# Mutational analysis of a nanobody designed against a PINc protein

The target was the nucleotide binding protein PINc from Methanolacinia petrolearia, possibly a single domain of it: MKRKIVTDSTFFFTDLPLDGDLIVPSAVFEELKDLNSKMRFEKYRESGLIVTGPDRKSVEEVKKAATKSGDISVLSATDIDVAALAYETGAAVATDDFALSNTAQHMGIEVIPLQQRAAKKKKWRYRCTGCGRYYSEPGICEVCGLEIKRKVK

The starting design was a 120-residue nanobody (VHH): QVQLVETGGGLVQAGGSLRLSCAASGNIFSIPIMGWFRQAPGKQRELVAAINRGGDTDYADSVKGRFTISRDNTKGSVYLQMNSLKPEDTAVYYCAALVELRGDDSSMYWGRGTQVTVSS

Structure prediction before any mutation:
Amino acid sequence: MKRKIVTDSTFFFTDLPLDGDLIVPSAVFEELKDLNSKMRFEKYRESGLIVTGPDRKSVEEVKKAATKSGDISVLSATDIDVAALAYETGAAVATDDFALSNTAQHMGIEVIPLQQRAAKKKKWRYRCTGCGRYYSEPGICEVCGLEIKRKVK
Amino acid sequence: QVQLVETGGGLVQAGGSLRLSCAASGNIFSIPIMGWFRQAPGKQRELVAAINRGGDTDYADSVKGRFTISRDNTKGSVYLQMNSLKPEDTAVYYCAALVELRGDDSSMYWGRGTQVTVSS
Repeated sequence: MKRKIVTDSTFFFTDLPLDGDLIVPSAVFEELKDLNSKMRFEKYRESGLIVTGPDRKSVEEVKKAATKSGDISVLSATDIDVAALAYETGAAVATDDFALSNTAQHMGIEVIPLQQRAAKKKKWRYRCTGCGRYYSEPGICEVCGLEIKRKVK
Repeated sequence: QVQLVETGGGLVQAGGSLRLSCAASGNIFSIPIMGWFRQAPGKQRELVAAINRGGDTDYADSVKGRFTISRDNTKGSVYLQMNSLKPEDTAVYYCAALVELRGDDSSMYWGRGTQVTVSS
């Protein structure tokens, strides 16, 4: 049986696959701004992508966890829905967002990074300060335009 | 409701060029976005390029600067000019149309695909 994976809008920025049954919150489509991501979203809908919303109780549990972790002020409503869906379905969360990852981990939810390692010799030592994407070098994020800084040793 | 037919595929040597065409028929006024996908054997179908009614374009990083998408809204046609072709561009290329449905829903329509083979 394939595992369930809840992901956010950034999954649709590339064609890199996730191995599992995919779930996204209803708001994800409206967050897709580029033509390629919109077309990828529809391709996945044909292939069984589930688009839904979480229960209120699950959202409240996420807010409690994010408050304890210190992330509540930086999580978007969509990020909260992603974590809430994963909580109530027993799914993993696929994300590169630092705050969402941290909140999910405090709730005992498995976190899967969206970017794959290029090779086992390369280390993902840098992360975008805006969207959380991992990179092998510092610089400016290709997607959100914010600074890529060294992520802890 | 929408049918898509690709033409222009074939065999070409590396460095060469091909132009793909896709003709849409049926309810062509409900197509806000058209594009091209490609699928190599054993790989997932991947997006190559997309274009909206207004002429805004988006490209996969692997084809930027080499491929150009264009669209004729009156005919419902979309085109892909492929220059500086590489063996890794070898794939079946599919025309795709994102069609607007009632109630803010949408659906994707696909052509049959056309084979592009780039030899070294």

All structures and binding outcomes below were computed rather than measured. Residues are numbered sequentially along each chain, not by an antibody scheme.

The site was a largely helical stretch of the target, from Leu35 to Glu46, with neighbouring loop residues. Binder Ile33 in CDR1 lay against target Leu35, Lys38 and Met39. In CDR2, Ala50 and Asn52 also touched Leu35, while Asp58 hydrogen-bonded to the backbone of target Asn36. In CDR3, Leu98, Ser106 and Met108 met target Glu42. Framework residues Phe37, Gln44 to Leu47 and Trp110 completed the binding surface.

Each trial applied its mutations to the template, the best design at that point, and was compared with it.

## The loops around target Leu35, Met39 and Glu42

Trial 1 concerned Ser106→Thr/Met108→Leu in CDR3, and predicted binding held about level. Ser106 had hydrogen-bonded to target Glu42, whereas Thr106 made no persistent contact. Leu108 kept the methionine's packing on target Met39 and Glu42 and also reached Lys43, and binder Asp58 gained a hydrogen bond to the backbone of target Leu35. The gains and the loss may have cancelled. The starting design remained the template.

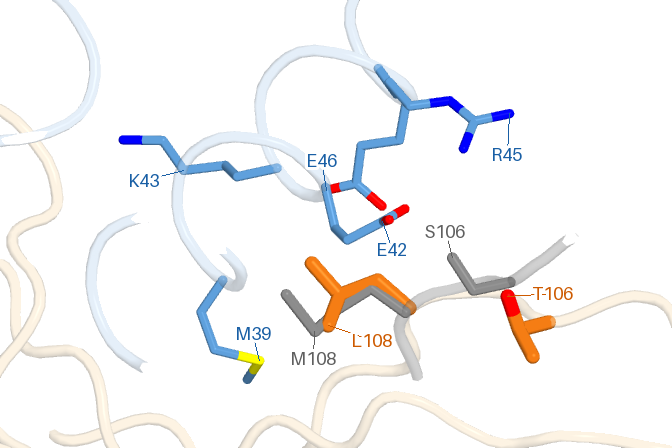
Ser106→Thr/Met108→Leu near target Met39, Glu42 and Lys43, with old side chains in gray, new ones in orange and target residues in blue. These views use one predicted model apiece and draw its polar contacts as dashes; the description keeps to bonds found in a majority of the models.

Trial 2 introduced Ile33→Asp/Ala50→Met; relative to the template, predicted binding deteriorated sharply. No reliable complex emerged, so only the old contacts could be interpreted. Both positions had touched target Leu35, and Ile33 also Lys38 and Met39. A carboxylate probably suited this mostly nonpolar patch poorly, and methionine may have been too long for the alanine's space.

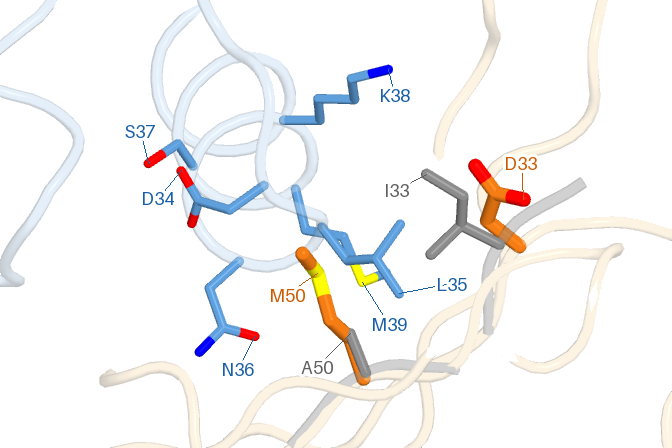
Ile33→Asp/Ala50→Met, overlaid on the template pose, with target Leu35, Lys38 and Met39.

Trial 3 turned to Gly35→Thr/Leu98→Pro. The pair was predicted to hurt binding severely, and the binder could not be placed with confidence. Binder Gly35 had only grazed target Met39, and Leu98 had rested on Glu42. Threonine may have crowded the methionine, or proline, which restricts the backbone, may have distorted CDR3.

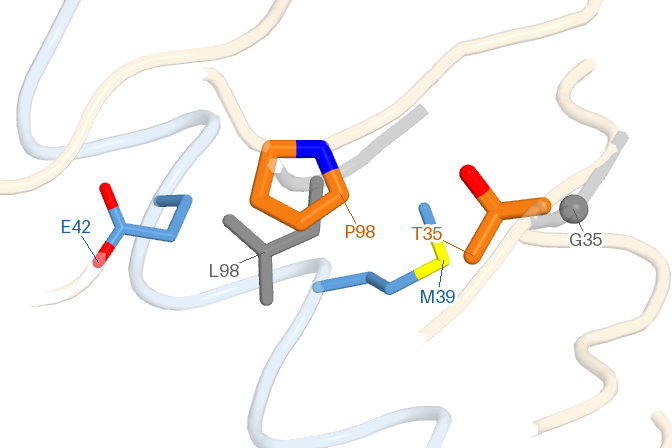
Gly35→Thr/Leu98→Pro, overlaid on the template pose, with target Met39 and Glu42.

When the binder carried Asp56→Glu/Ser106→Arg/Met108→Phe, in trial 4, its predicted affinity rose. Phe108 spread across target Met39, Glu42, Lys43 and Glu46, where methionine had covered only the first two. Arg106 gave up the serine's hydrogen bond without forming a stable contact, and Glu56 stayed at the fringe of target Leu35. Binder Asp58 and Tyr59 gained hydrogen bonds to the target's Leu35 backbone and Asn36, respectively, while Ile33, Arg45 and Trp110 lost interactions with target Lys38, Lys43 and Glu46.

The broad aromatic ring was a plausible source of the gain, but no variant isolated it. All three mutations entered the template.

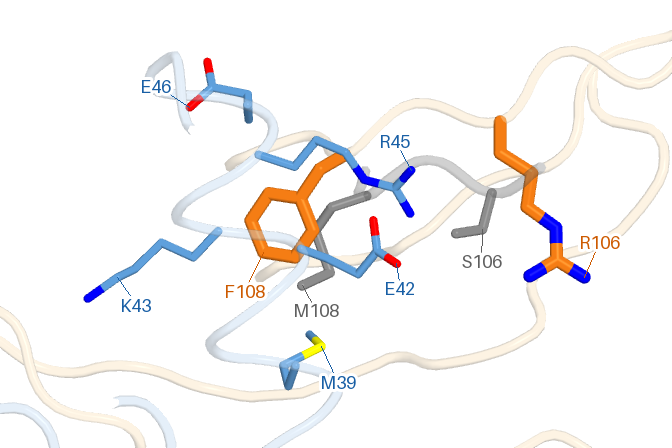
Ser106→Arg/Met108→Phe with target Met39, Glu42, Lys43 and Glu46.

Trial 5 examined Asn52→Asp/Ala97→Pro, and modelled binding became much worse, with no dependable pose. Asn52 had lain against target Leu35, and Ala97, at the base of CDR3, had scarcely reached Met39. Charge beside the leucine may have been costly, as may the loss of a backbone hydrogen-bond donor to proline.

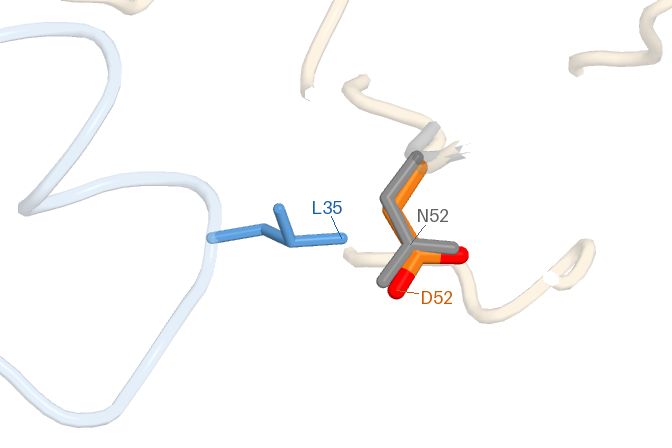
Asn52→Asp, overlaid on the template pose, with target Leu35.

## CDR2 near target Asn36 and CDR3 near target Glu42

Trial 6 introduced Tyr59→Arg/Ser107→Ala; against the template, predicted binding improved. Position 59 bonded to target Asn36 through its backbone both before and after, and position 107 had no lasting contact in either form. Elsewhere, binder Ile33 and Arg45 recovered their interactions with target Lys38 and Lys43, while Leu47 left target Met39 and Phe108 left Glu46.

Binder Arg106 now packed on target Phe29 and Glu42, formed a salt bridge with Glu42 and made a backbone hydrogen bond to target Arg45, despite their like charges. The benefit may therefore have been indirect, through a small resettling of the interface. Both mutations were carried forward.

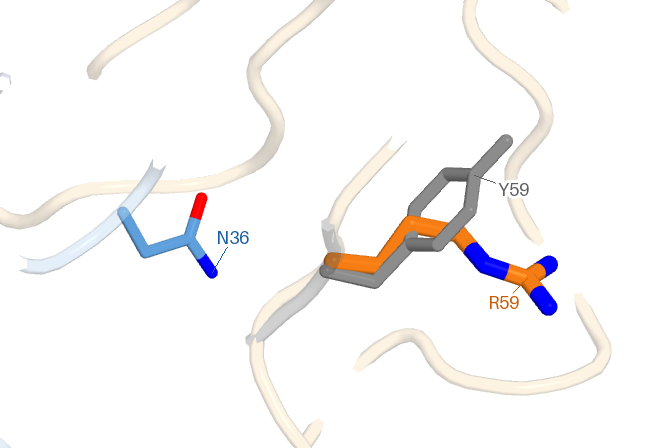
Tyr59→Arg beside target Asn36, with the earlier binder overlaid on the new pose.

Trial 7 moved on to Asn52→Phe/Asp58→Gly/Arg106→Tyr. These were expected to harm binding greatly, and no credible complex was obtained. Glycine removed the Asp58 side chain from target Leu35 and Asn36, tyrosine could not form a salt bridge with Glu42, and phenylalanine added bulk beside Leu35. Any of these could have been responsible.

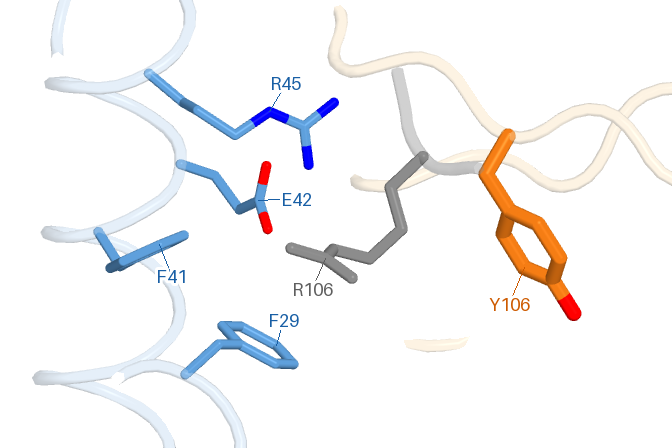
Arg106→Tyr, overlaid on the template pose, with target Phe29, Glu42 and Arg45.

With Glu56→Ile/Arg106→Tyr, in trial 8, the computed affinity fell steeply and the pose was uncertain. Glu56 had hardly touched target Leu35, so the loss of the arginine's interactions with target Phe29 and Glu42 seemed the likelier cause, although the two were not separated.

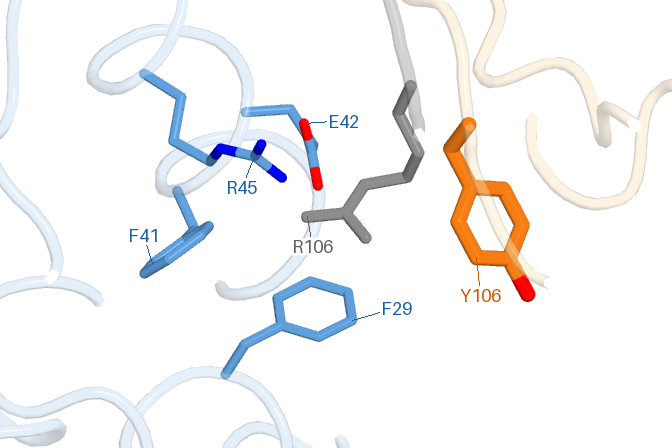
Arg106→Tyr with target Phe29, Phe41, Glu42 and Arg45.

The subject of trial 9 was Ala96→Leu/Leu98→Arg, for which predicted binding worsened greatly. Ala96 had been marginally in contact with target Met39, and Leu98 had packed on Glu42. Although arginine complements glutamate in charge, no convincing pose formed. The larger side chains may not have fitted at the base of CDR3.

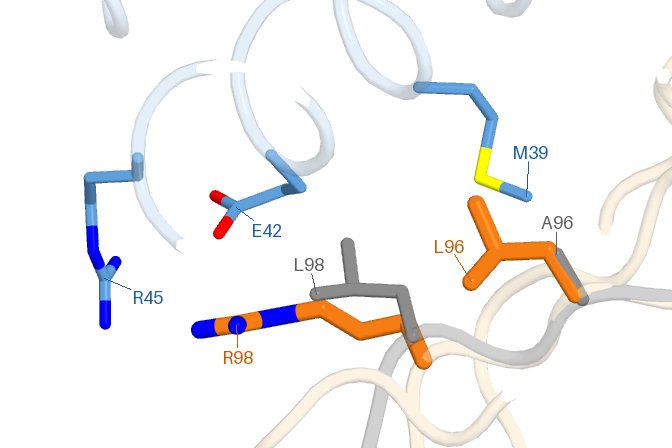
Ala96→Leu/Leu98→Arg, overlaid on the template pose, with target Met39, Glu42 and Arg45.

Trial 10 tested Arg59→Leu/Arg106→Trp; compared with the template, modelled binding declined markedly, leaving no reliable placement. Leucine could in principle have kept the backbone bond from position 59 to target Asn36. Tryptophan offered an aromatic partner for target Phe29 but no charge for Glu42, and was perhaps too bulky.

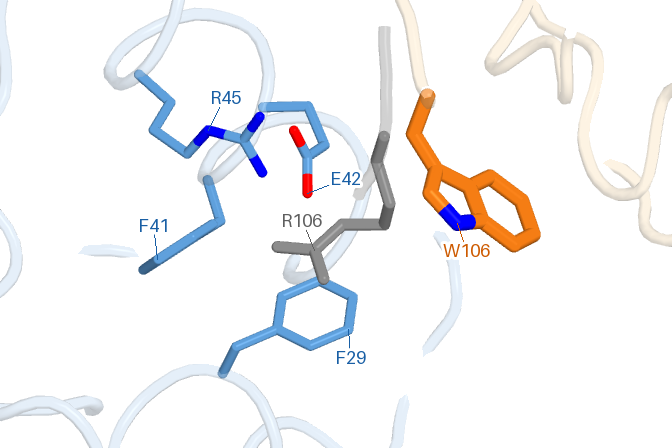
Arg106→Trp, overlaid on the template pose, with target Phe29, Glu42 and Arg45.

Trial 11 took up Asp58→Gln/Arg59→His/Arg106→Trp. The set was predicted to damage binding badly, and the complex was unresolved. Besides removing the salt bridge to target Glu42, it put a longer, neutral side chain where Asp58 had bonded to the target backbone, probably disturbing two anchoring points at once.

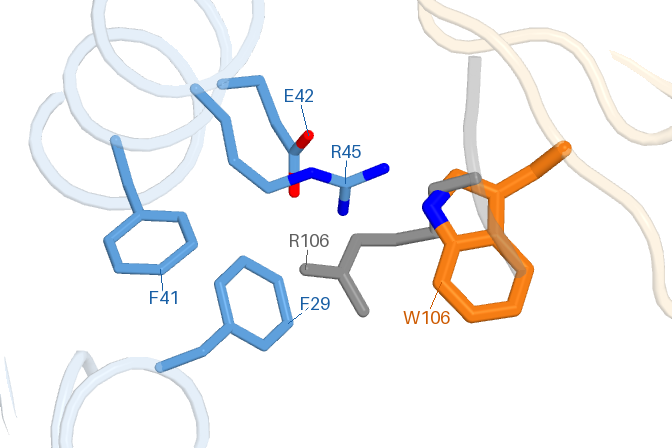
Arg106→Trp, overlaid on the template pose, with target Phe29, Phe41 and Glu42.

## Target Asp34 to Asn36 and the surrounding binder residues

When Ile33→Asp/Asp58→Asn/Arg59→Tyr were installed, in trial 12, expected affinity dropped far below the template's, with no trustworthy pose. Asparagine would have relieved the like-charge pairing of binder Asp58 with target Asp34, but it accepts hydrogen bonds less strongly than a carboxylate. Tyr59 had been tolerated earlier, while Asp33 again placed charge against target Leu35 and Met39. Positions 33 and 58 were thus the main suspects.

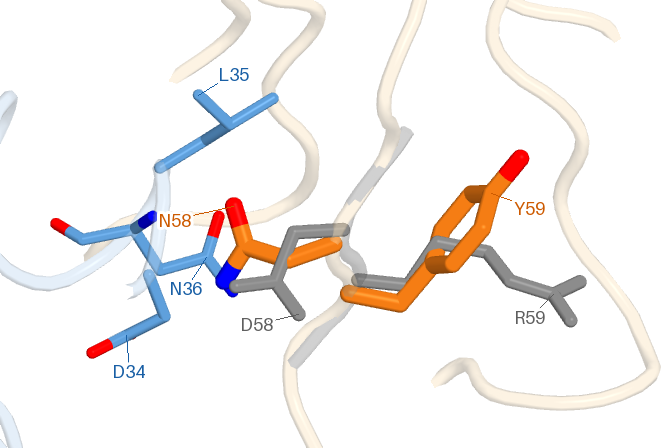
Asp58→Asn/Arg59→Tyr, overlaid on the template pose, with target Asp34, Leu35 and Asn36.

Trial 13 addressed Ala50→Leu/Asp58→Gly, and predicted binding was much poorer. No well-defined complex formed. Glycine had no side chain to accept hydrogen bonds from the backbone of target Leu35 and Asn36. Leucine matched target Leu35 chemically but, like methionine before it, may have overfilled position 50.

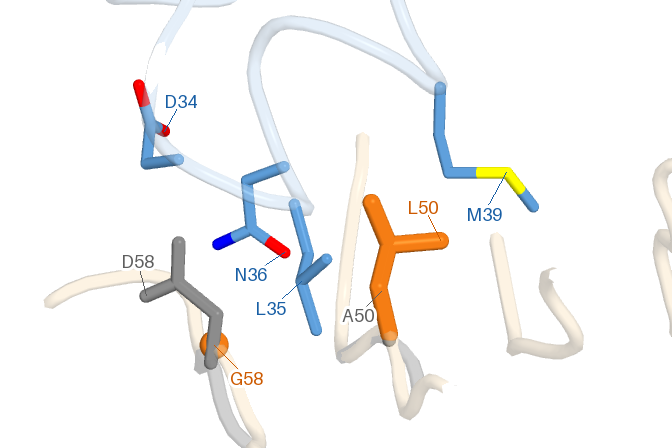
Ala50→Leu/Asp58→Gly, overlaid on the template pose, with target Leu35, Asn36 and Met39.

Trial 14 paired Gly35→Glu/Asp58→Ser; relative to the template, computed binding deteriorated heavily and the binder found no settled position. Glutamate brought bulk and charge to a site that had just brushed target Met39. Serine was probably too short to reproduce the aspartate's bonds to the target backbone.

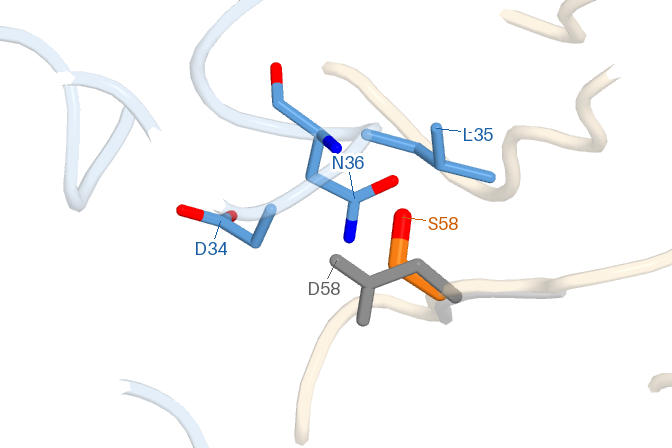
Asp58→Ser, overlaid on the template pose, with target Asp34, Leu35 and Asn36.

Trial 15 turned to Pro32→Glu/Arg59→Ile. The pair was predicted to help binding. Position 32 in CDR1 made no consistent contact before or after, and Ile59 only skimmed target Asn36, without the earlier backbone hydrogen bond. Neighbouring Asp58 gained packing on target Leu35, and in this design also bonded to Asn36 beyond its backbone. A better-seated Asp58 may have contributed, but the mutated residues' own contacts did not explain the gain. Both mutations joined the template.

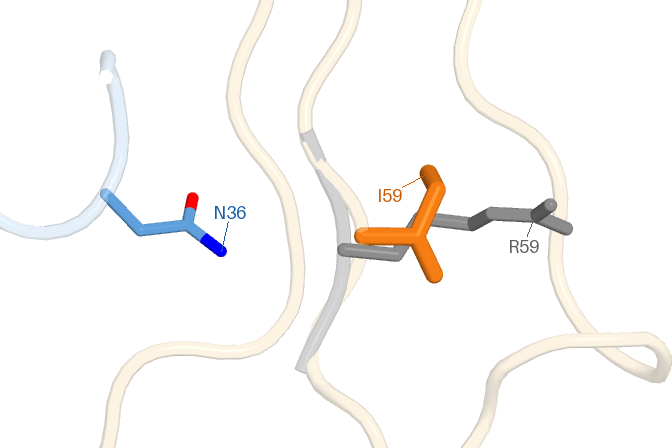
Arg59→Ile beside target Asn36.

## The CDR2 and CDR3 ends of the interface

With the binder carrying Asp58→Thr/Leu98→Ile/Phe108→Tyr, in trial 16, its modelled affinity fell sharply and no pose was assigned with confidence. Threonine lacked the carboxylate that had engaged target Leu35 and Asn36. Isoleucine changed the shape presented to target Glu42, and tyrosine added a hydroxyl to the ring lying on Met39 and Glu42. The two conservative changes could not be judged apart from the loss of Asp58.

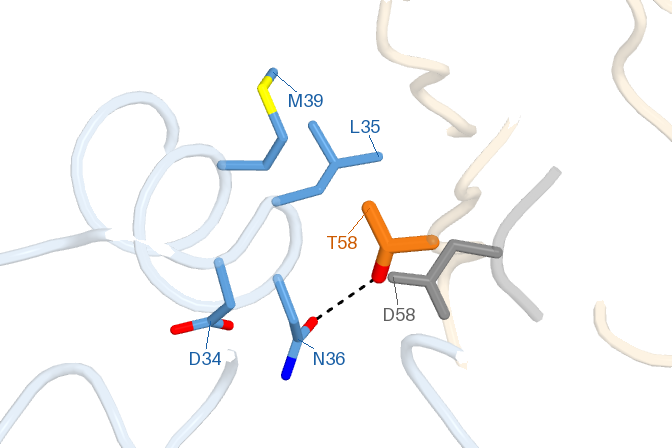
Asp58→Thr with target Asp34, Leu35, Asn36 and Met39.

Trial 17 concerned Ala50→Val/Asp58→Tyr/Phe108→Tyr, and predicted binding suffered a large loss, without a dependable complex. Branched valine and bulky Tyr58 may have crowded target Leu35 and Asn36, where alanine and aspartate had fitted. Tyr108 again accompanied a change at position 58, so its own effect remained unknown.

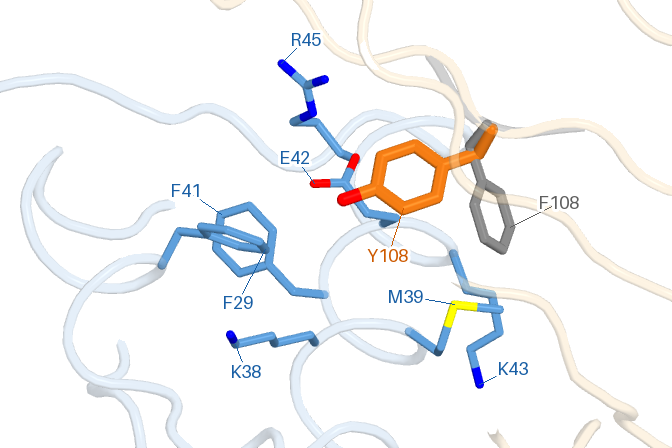
Phe108→Tyr, overlaid on the template pose, with target Met39, Glu42 and Lys43.

Trial 18 introduced Ala97→Asn/Arg106→Asn; against the template, expected binding deteriorated greatly and the pose was again indeterminate. Asn106 lacked the reach and charge with which arginine had engaged target Phe29 and Glu42. Asn97 put a larger, polar group at a position bordering target Met39, which may have added to the loss.

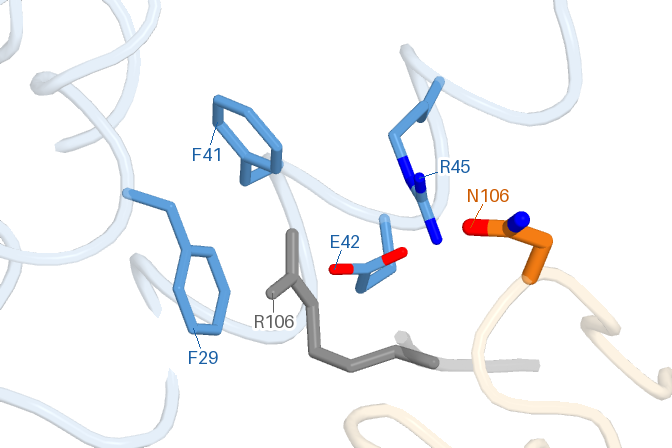
Arg106→Asn, overlaid on the template pose, with target Phe29, Glu42 and Arg45.

## The resulting interface

The best design was that of trial 15: QVQLVETGGGLVQAGGSLRLSCAASGNIFSIEIMGWFRQAPGKQRELVAAINRGGETDIADSVKGRFTISRDNTKGSVYLQMNSLKPEDTAVYYCAALVELRGDDRAFYWGRGTQVTVSS

It carried Pro32→Glu/Asp56→Glu/Tyr59→Ile/Ser106→Arg/Ser107→Ala/Met108→Phe. Its interface was modelled with confidence, and its predicted binding was far better than that of the starting design.

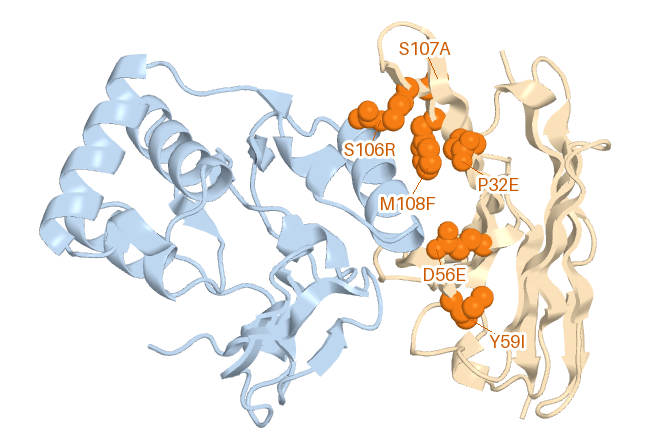
The whole final complex, with the target in pale blue, the binder in pale orange and side chains that differ from the start as orange spheres.

The predictions favored a binder anchored at both ends of the target helix. At one end, Asp58 bonded to the backbone of target Leu35 and Asn36, despite the nearby Asp34. At the other, the long, positive Arg106 paired with target Glu42 and lay on Phe29. Every variant that replaced either residue, once in place, was predicted to bind far worse, although each also carried other mutations.

Between these anchors, the predictions favored nonpolar packing: binder Ile33 on target Leu35 and Met39, Leu98 on Glu42, and Phe108 on Met39 and Glu42. The unchanged framework supported this, with Phe37, Arg45 and Trp110 at target Lys43, and Leu47 at target Asp15, Asn36 and Arg40. Binder positions 32, 56, 59 and 107 accepted substitutions with little direct side-chain involvement.

With the same caution about combined mutations, the predictions favored keeping binder Gly35, Ala50, Ala96 and Ala97 small and Asn52 unchanged. They argued against acidic residues at binder positions 33 and 52, proline at the base of CDR3, and aromatic replacements for Arg106.